Interviewer: The target is a LexA repressor DNA-binding domain-containing protein from Eubacteriales: MSDGRLSKKELAVVTGIVGFLHENGFPPTVRELCGLLGYSSTSTVHRYLKRLSENGVISYEPTKPRTLVFHGFID

The starting antibody Fv, numbered sequentially along each chain, is: VH: QVQLQESGGGLVQPRGSLKLSCAASGFTFSYNAMNWVRQAPGKGLEWVARIGSKFANYATYYADSVRDRFTISRDDSQSMLYLQMNNLKTEDTGIYYCVRFPRYFPTSYWGQGTTLTVSS VL: DIQLTQSPSSLAVSAGEKVTMNCKSSQNLLHPILRLNFLAWYRQKPGQSPKLLIYWASYRASGVPDRFTGSGSGTDFTLTISSVQAEDLAVYYCKQDYGLTTFGGGTKLEIK

Computed backbone of the complex, before any changes:
Amino acid sequence: MSDGRLSKKELAVVTGIVGFLHENGFPPTVRELCGLLGYSSTSTVHRYLKRLSENGVISYEPTKPRTLVFHGFID
Amino acid sequence: QVQLQESGGGLVQPRGSLKLSCAASGFTFSYNAMNWVRQAPGKGLEWVARIGSKFANYATYYADSVRDRFTISRDDSQSMLYLQMNNLKTEDTGIYYCVRFPRYFPTSYWGQGTTLTVSS
Amino acid sequence: DIQLTQSPSSLAVSAGEKVTMNCKSSQNLLHPILRLNFLAWYRQKPGQSPKLLIYWASYRASGVPDRFTGSGSGTDFTLTISSVQAEDLAVYYCKQDYGLTTFGGGTKLEIK
Repeated sequence: MSDGRLSKKELAVVTGIVGFLHENGFPPTVRELCGLLGYSSTSTVHRYLKRLSENGVISYEPTKPRTLVFHGFID
Repeated sequence: QVQLQESGGGLVQPRGSLKLSCAASGFTFSYNAMNWVRQAPGKGLEWVARIGSKFANYATYYADSVRDRFTISRDDSQSMLYLQMNNLKTEDTGIYYCVRFPRYFPTSYWGQGTTLTVSS
Repeated sequence: DIQLTQSPSSLAVSAGEKVTMNCKSSQNLLHPILRLNFLAWYRQKPGQSPKLLIYWASYRASGVPDRFTGSGSGTDFTLTISSVQAEDLAVYYCKQDYGLTTFGGGTKLEIK
């Protein structure tokens, strides 16, 4: 009953964050993540980030760049 | 939307040199690592080289079969990827693809390929 | 380097039949933090560039029909085509991105 699994699009957001961090040594900005994921609107990425943050999968400061942190999946 | 167009293939003698180009459009080129993949006639796919984005300080990686002979480079201002190939061997013959696929990210986009023939 | 071994090297089936092909990795492709297998499947039709079918071992790429299913984890992976169609005549490659990118040798599918 509990759904701790991420959607295909949420997983893409998470892998984009982790992949960018591993290649670059720092987290992406929201605008950079939007470009990496191929979204035309940053509002879509913000919506996924809000949901992921509410679920404890990530954290970030919405007003500060490069504060995205991946904490792990909900089991 | 995403387009990758390779050019510069041709017929070259052994130990010769050739430079391949790939024009990219439809995505933020400077944010993306880029790759070359080749395919010998009737054979499978072989990854050749990768160059990181500006965020990876353009780090380069090569397959052992081409190390020290091939140089991958890019021009982000023109959205161009390059492969300088020196000391060519007959086993370098094949179709060369310009490819966008990040290490952990699931998307991939392939060009149509440009053909290199290395023969006497 | 991570070596990928595909089997069989070729097979021929009638349209409508089920096809299974395998990819074995010399190293574990399951990322312990992301909990994803960095294994992809590509289809290359005659005269065309390869096209992504499956990523993260089991996720279908956009526009890929439901008849294509990826499965497996760790070192053993399978691509299944539940009801082969004529347009599925192609060579199928697995690819890993856990380490520096490598491809399997391919499985050629022919339709009788």

How does it sit?

Designer: Every structure and effect here is computed, not measured. I label binder residues heavy or light; the rest are the target's. Heavy F55 lies against F20, N24, F26 and E32, and heavy F105 against A12, G16, L36 and L37. Light W56 covers L11 and T15.

Interviewer: With heavy R100K + heavy Y104W + light R60E, is the binder predicted to become less sticky?

Designer: No, it is predicted to be about equally sticky, so the parent stays. Heavy W104 adds hydrogen bonds to T15 and E23, heavy K100 loses a marginal L36 contact, and light E60 keeps the backbone bond to K8.

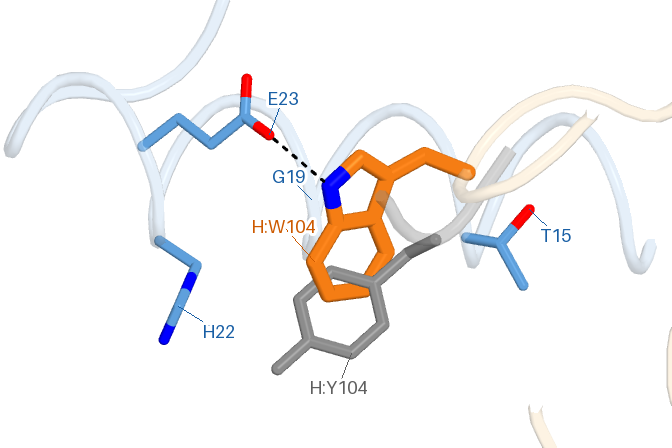
Heavy Y104W beside T15, G19, H22 and E23, with the old side chain gray, the new orange and target residues blue. Here and below, any dashes link polar atoms that lie close in one sampled model; a bond that most other predictions lack is treated as absent in the text.

Interviewer: Does heavy A56R enhance computed affinity?

Designer: Yes, predicted affinity rises, making this the parent. Alanine's backbone bond to N24 gives way to arginine packing against E23 and N24, perhaps helped by E23's negative charge. The pose also shifts: heavy T28 bonds to G35's backbone, while some light-chain packing disappears.

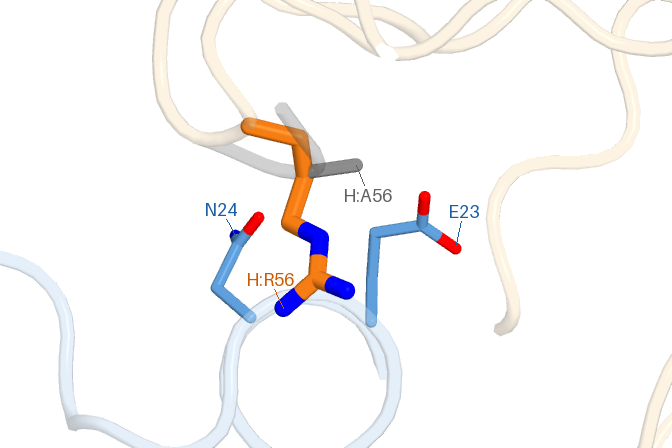
Heavy A56R beside E23 and N24.

Interviewer: Is modelled binding preserved, improved or reduced following light Y59F?

Designer: Improved, in the prediction, and the change stays. The ring keeps its contact with F73 and adds M1. Shedding the hydroxyl plausibly suits these nonpolar neighbours.

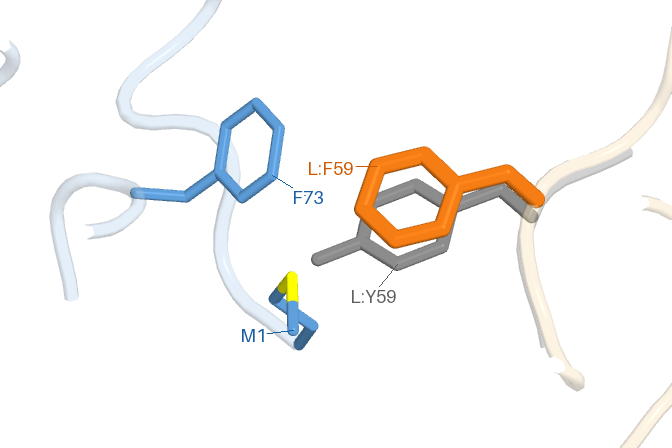
Light Y59F beside M1 and F73.

Interviewer: Is weaker binding expected from heavy R56A + heavy F105L + light F59Y?

Designer: Yes, far weaker binding is predicted. This step undoes both accepted changes, and the pose shifts, returning light Y59 to K8 and L11. Heavy L105 still meets L36 and L37, so the reversions are likelier causes.

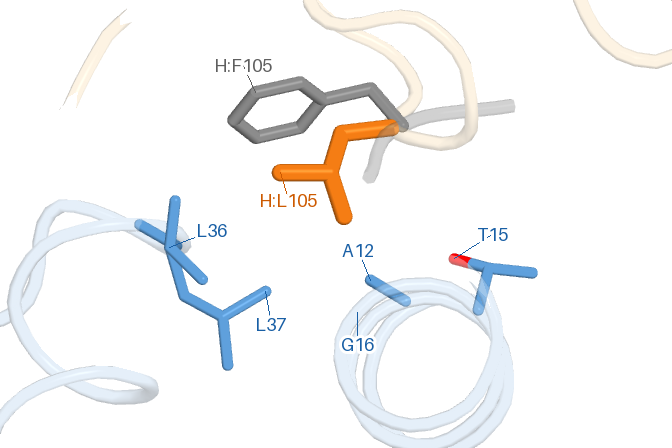
Heavy F105L beside A12, T15, G16, L36 and L37.

Interviewer: How does heavy T28L + light L34I + light Y55L affect the bound state?

Designer: The modelled complex is destabilised. Heavy L28 has no hydroxyl to bond with G35, and light L55 loses faint contacts with L11 and T15, although light I34 adds F70. Their effects cannot be separated.

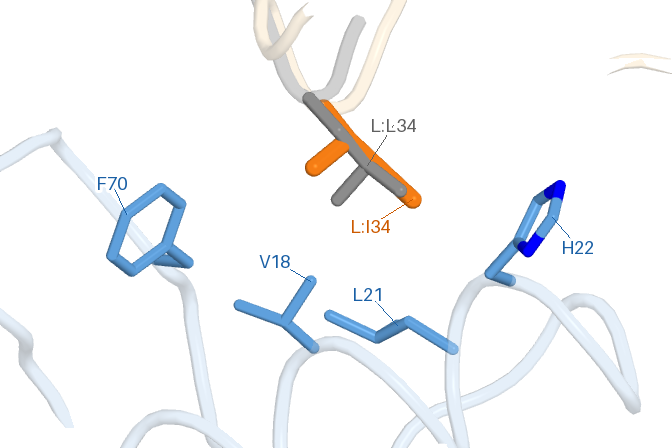
Light L34I beside V18, L21, H22 and F70.

Interviewer: Might heavy F55H + light F59W + light D97L be expected to bind more poorly?

Designer: Yes, far poorer binding is expected. The parent has heavy F55 against F20 and E32, light F59 against M1 and F73, and a backbone bond from light D97 to H22. The variant cannot be placed reliably, leaving the cause unclear.

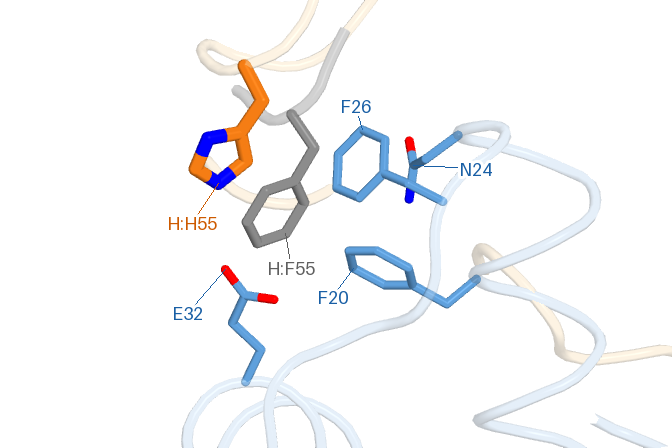
Heavy F55H, overlaid on the parent's pose, beside F20, N24, F26 and E32.

Interviewer: Is heavy A33R + heavy R56Y + light F59V expected to make it less sticky?

Designer: Yes, much less, by prediction. These replace side chains near E23, N24 and F73, respectively, but there is no dependable new pose to explain the loss.

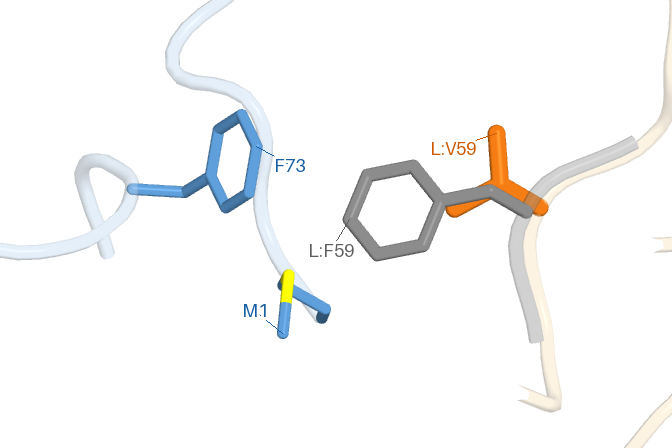
Light F59V, overlaid on the parent's pose, beside M1 and F73.

Interviewer: Does heavy A33P + light P32S + light L34F enhance predicted affinity?

Designer: Yes, computed affinity increases, and all three carry forward. Heavy P33 sits more fully against E23, and the larger light F34 adds hydrophobic V18 to its contacts with L21 and H22. Light S32 makes no lasting contact. Better packing may explain the gain, though no change is isolated.

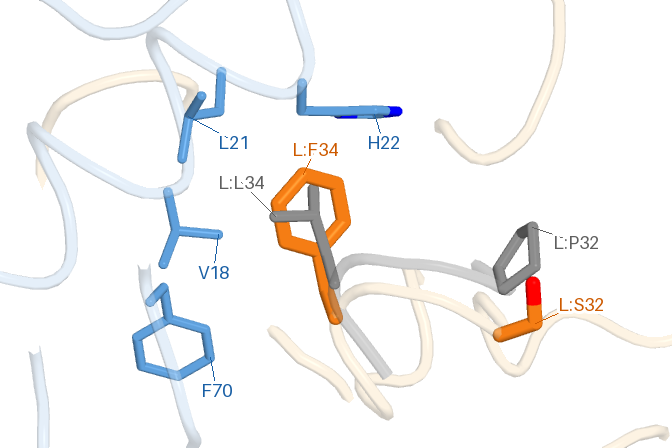
Light L34F + light P32S, with V18, L21, H22 and F70.

Interviewer: Is light S62L expected to preserve, improve or reduce binding?

Designer: Predicted binding is preserved. Neither side chain steadily engages the target, and the parent stays.

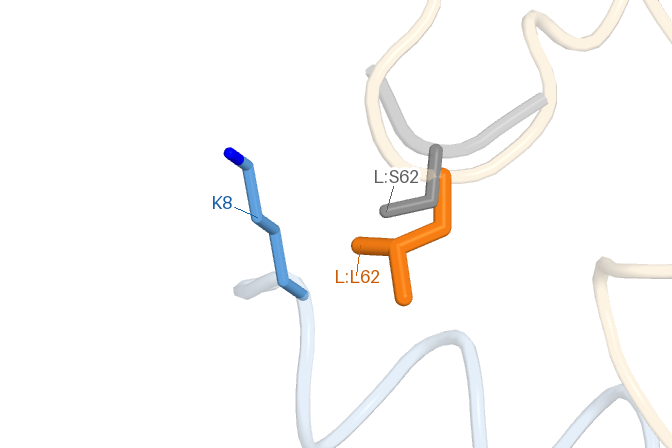
Light S62L, with K8.

Interviewer: Would heavy Y104S + light F34E + light Y55G be expected to bind less well?

Designer: Yes, weaker binding is predicted. Heavy S104 loses tyrosine's packing on G19 and F20 and its bonds to G16 and N24. Light E34 trades V18, L21 and H22 for F70, while light G55 makes no steady contact. Removing three rings probably leaves nonpolar surface uncovered.

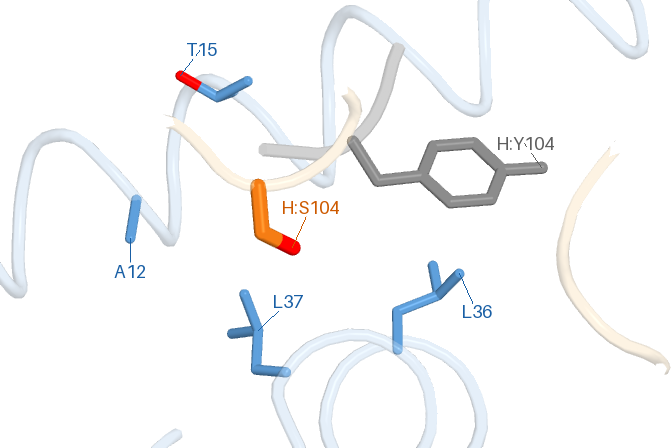
Heavy Y104S, with the parent overlaid on the new pose, beside A12, T15, L36 and L37.

Interviewer: What does heavy F55L + heavy R56H + light F59V do to the bound state?

Designer: It is strongly destabilised in the model. Heavy L55 loses N24 and F26, heavy H56 loses N24, and light V59 trades F73 for D3. These smaller side chains may lack the reach.

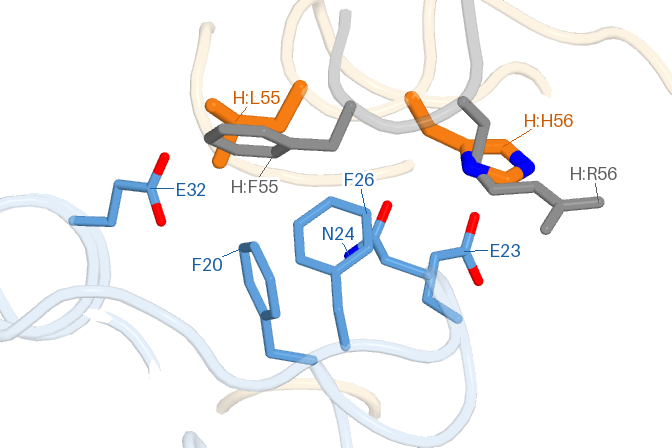
Heavy F55L + heavy R56H beside F20, E23, N24, F26 and E32.

Interviewer: Might heavy P102Y be predicted to bind more poorly?

Designer: Yes, much poorer binding is expected. The proline has no steady target contact, yet the variant yields no trustworthy pose. Proline may help shape the loop in this parent.

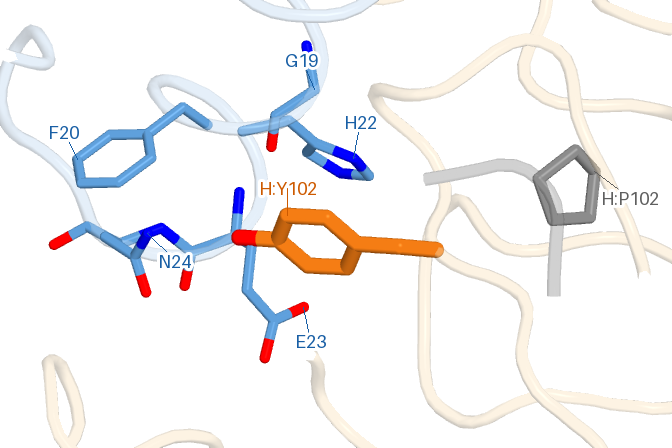
Heavy P102Y, overlaid on the parent's pose, with G19, F20, H22, E23 and N24.

Interviewer: Is the modelled binder less sticky with heavy P106F?

Designer: No, predicted stickiness is similar, so the parent stays. Proline grazes T15, whereas phenylalanine covers L11, A12 and T15. Extra contact brings no evident benefit here.

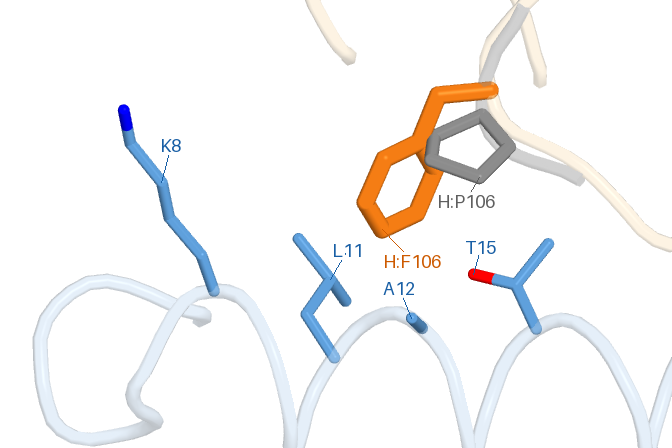
Heavy P106F beside K8, L11, A12 and T15.

Interviewer: Does heavy G52S + heavy P102Y + heavy P106F enhance predicted affinity?

Designer: Yes, modelled affinity improves, giving a new parent. Heavy S52 hydrogen-bonds to E23, which glycine only brushes. Heavy F106 meets A12, and heavy Y102 has no steady contact. Alone, the tyrosine is very costly and the phenylalanine neutral, so serine's bond may compensate, or the loop may settle differently with all three together.

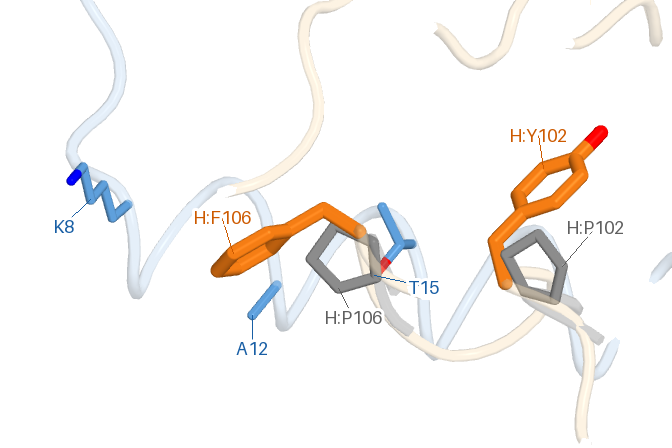
Heavy P106F + heavy P102Y, with K8, A12 and T15.

Interviewer: Is computed binding preserved, improved or reduced after light W56M?

Designer: Reduced, by prediction. Methionine keeps T15 and V18 but loses V14 and F73, suggesting that tryptophan's broad ring spans this patch better.

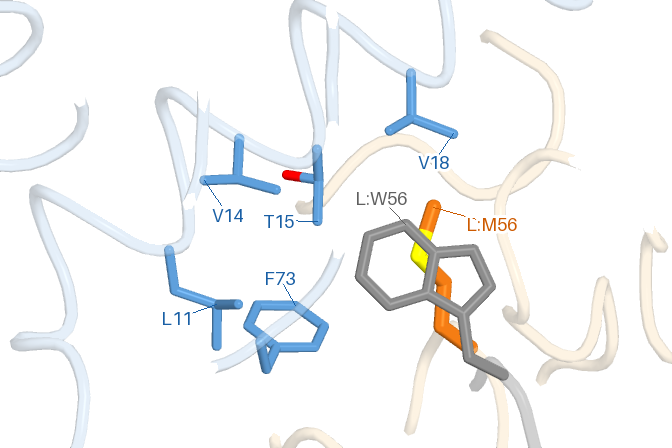
Light W56M beside L11, V14, T15, V18 and F73.

Interviewer: Which design comes out best?

Designer: The one carrying heavy A33P + G52S + A56R + P102Y + P106F and light P32S + L34F + Y59F. It has a confident modelled interface and is predicted to bind far better than the start: VH: QVQLQESGGGLVQPRGSLKLSCAASGFTFSYNPMNWVRQAPGKGLEWVARISSKFRNYATYYADSVRDRFTISRDDSQSMLYLQMNNLKTEDTGIYYCVRFYRYFFTSYWGQGTTLTVSS VL: DIQLTQSPSSLAVSAGEKVTMNCKSSQNLLHSIFRLNFLAWYRQKPGQSPKLLIYWASFRASGVPDRFTGSGSGTDFTLTISSVQAEDLAVYYCKQDYGLTTFGGGTKLEIK

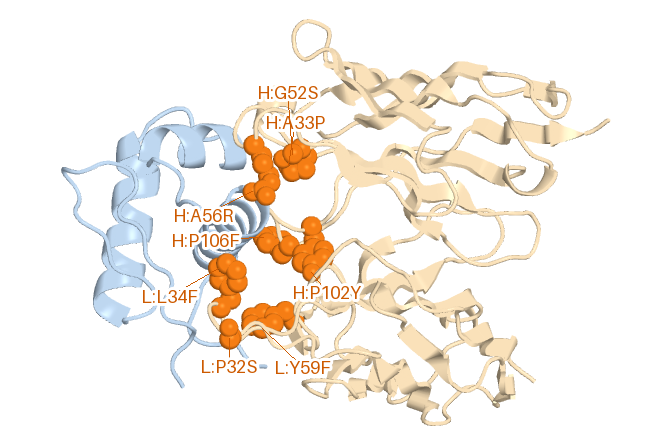
The final complex, target pale blue and binder pale orange, with side chains differing from the start as orange spheres.

Interviewer: What does this target want from a binder?

Designer: The predictions favour aromatic cover with polar partners around E23. Single changes support arginine at heavy 56 beside E23, phenylalanine at light 59 against F73, and tryptophan at light 56 across V14, T15, V18 and F73.

Grouped changes less directly support heavy F55 and heavy Y104 around F20, light F34 over V18 and L21, and small hydroxyl side chains at heavy 28 and 52, bonding to G35 and E23. Heavy R103 adds a salt bridge to E23, and heavy F105 covers L36 and L37.

The predictions argue against shrinking the contacting rings or making them polar, and against introducing heavy P102Y on its own.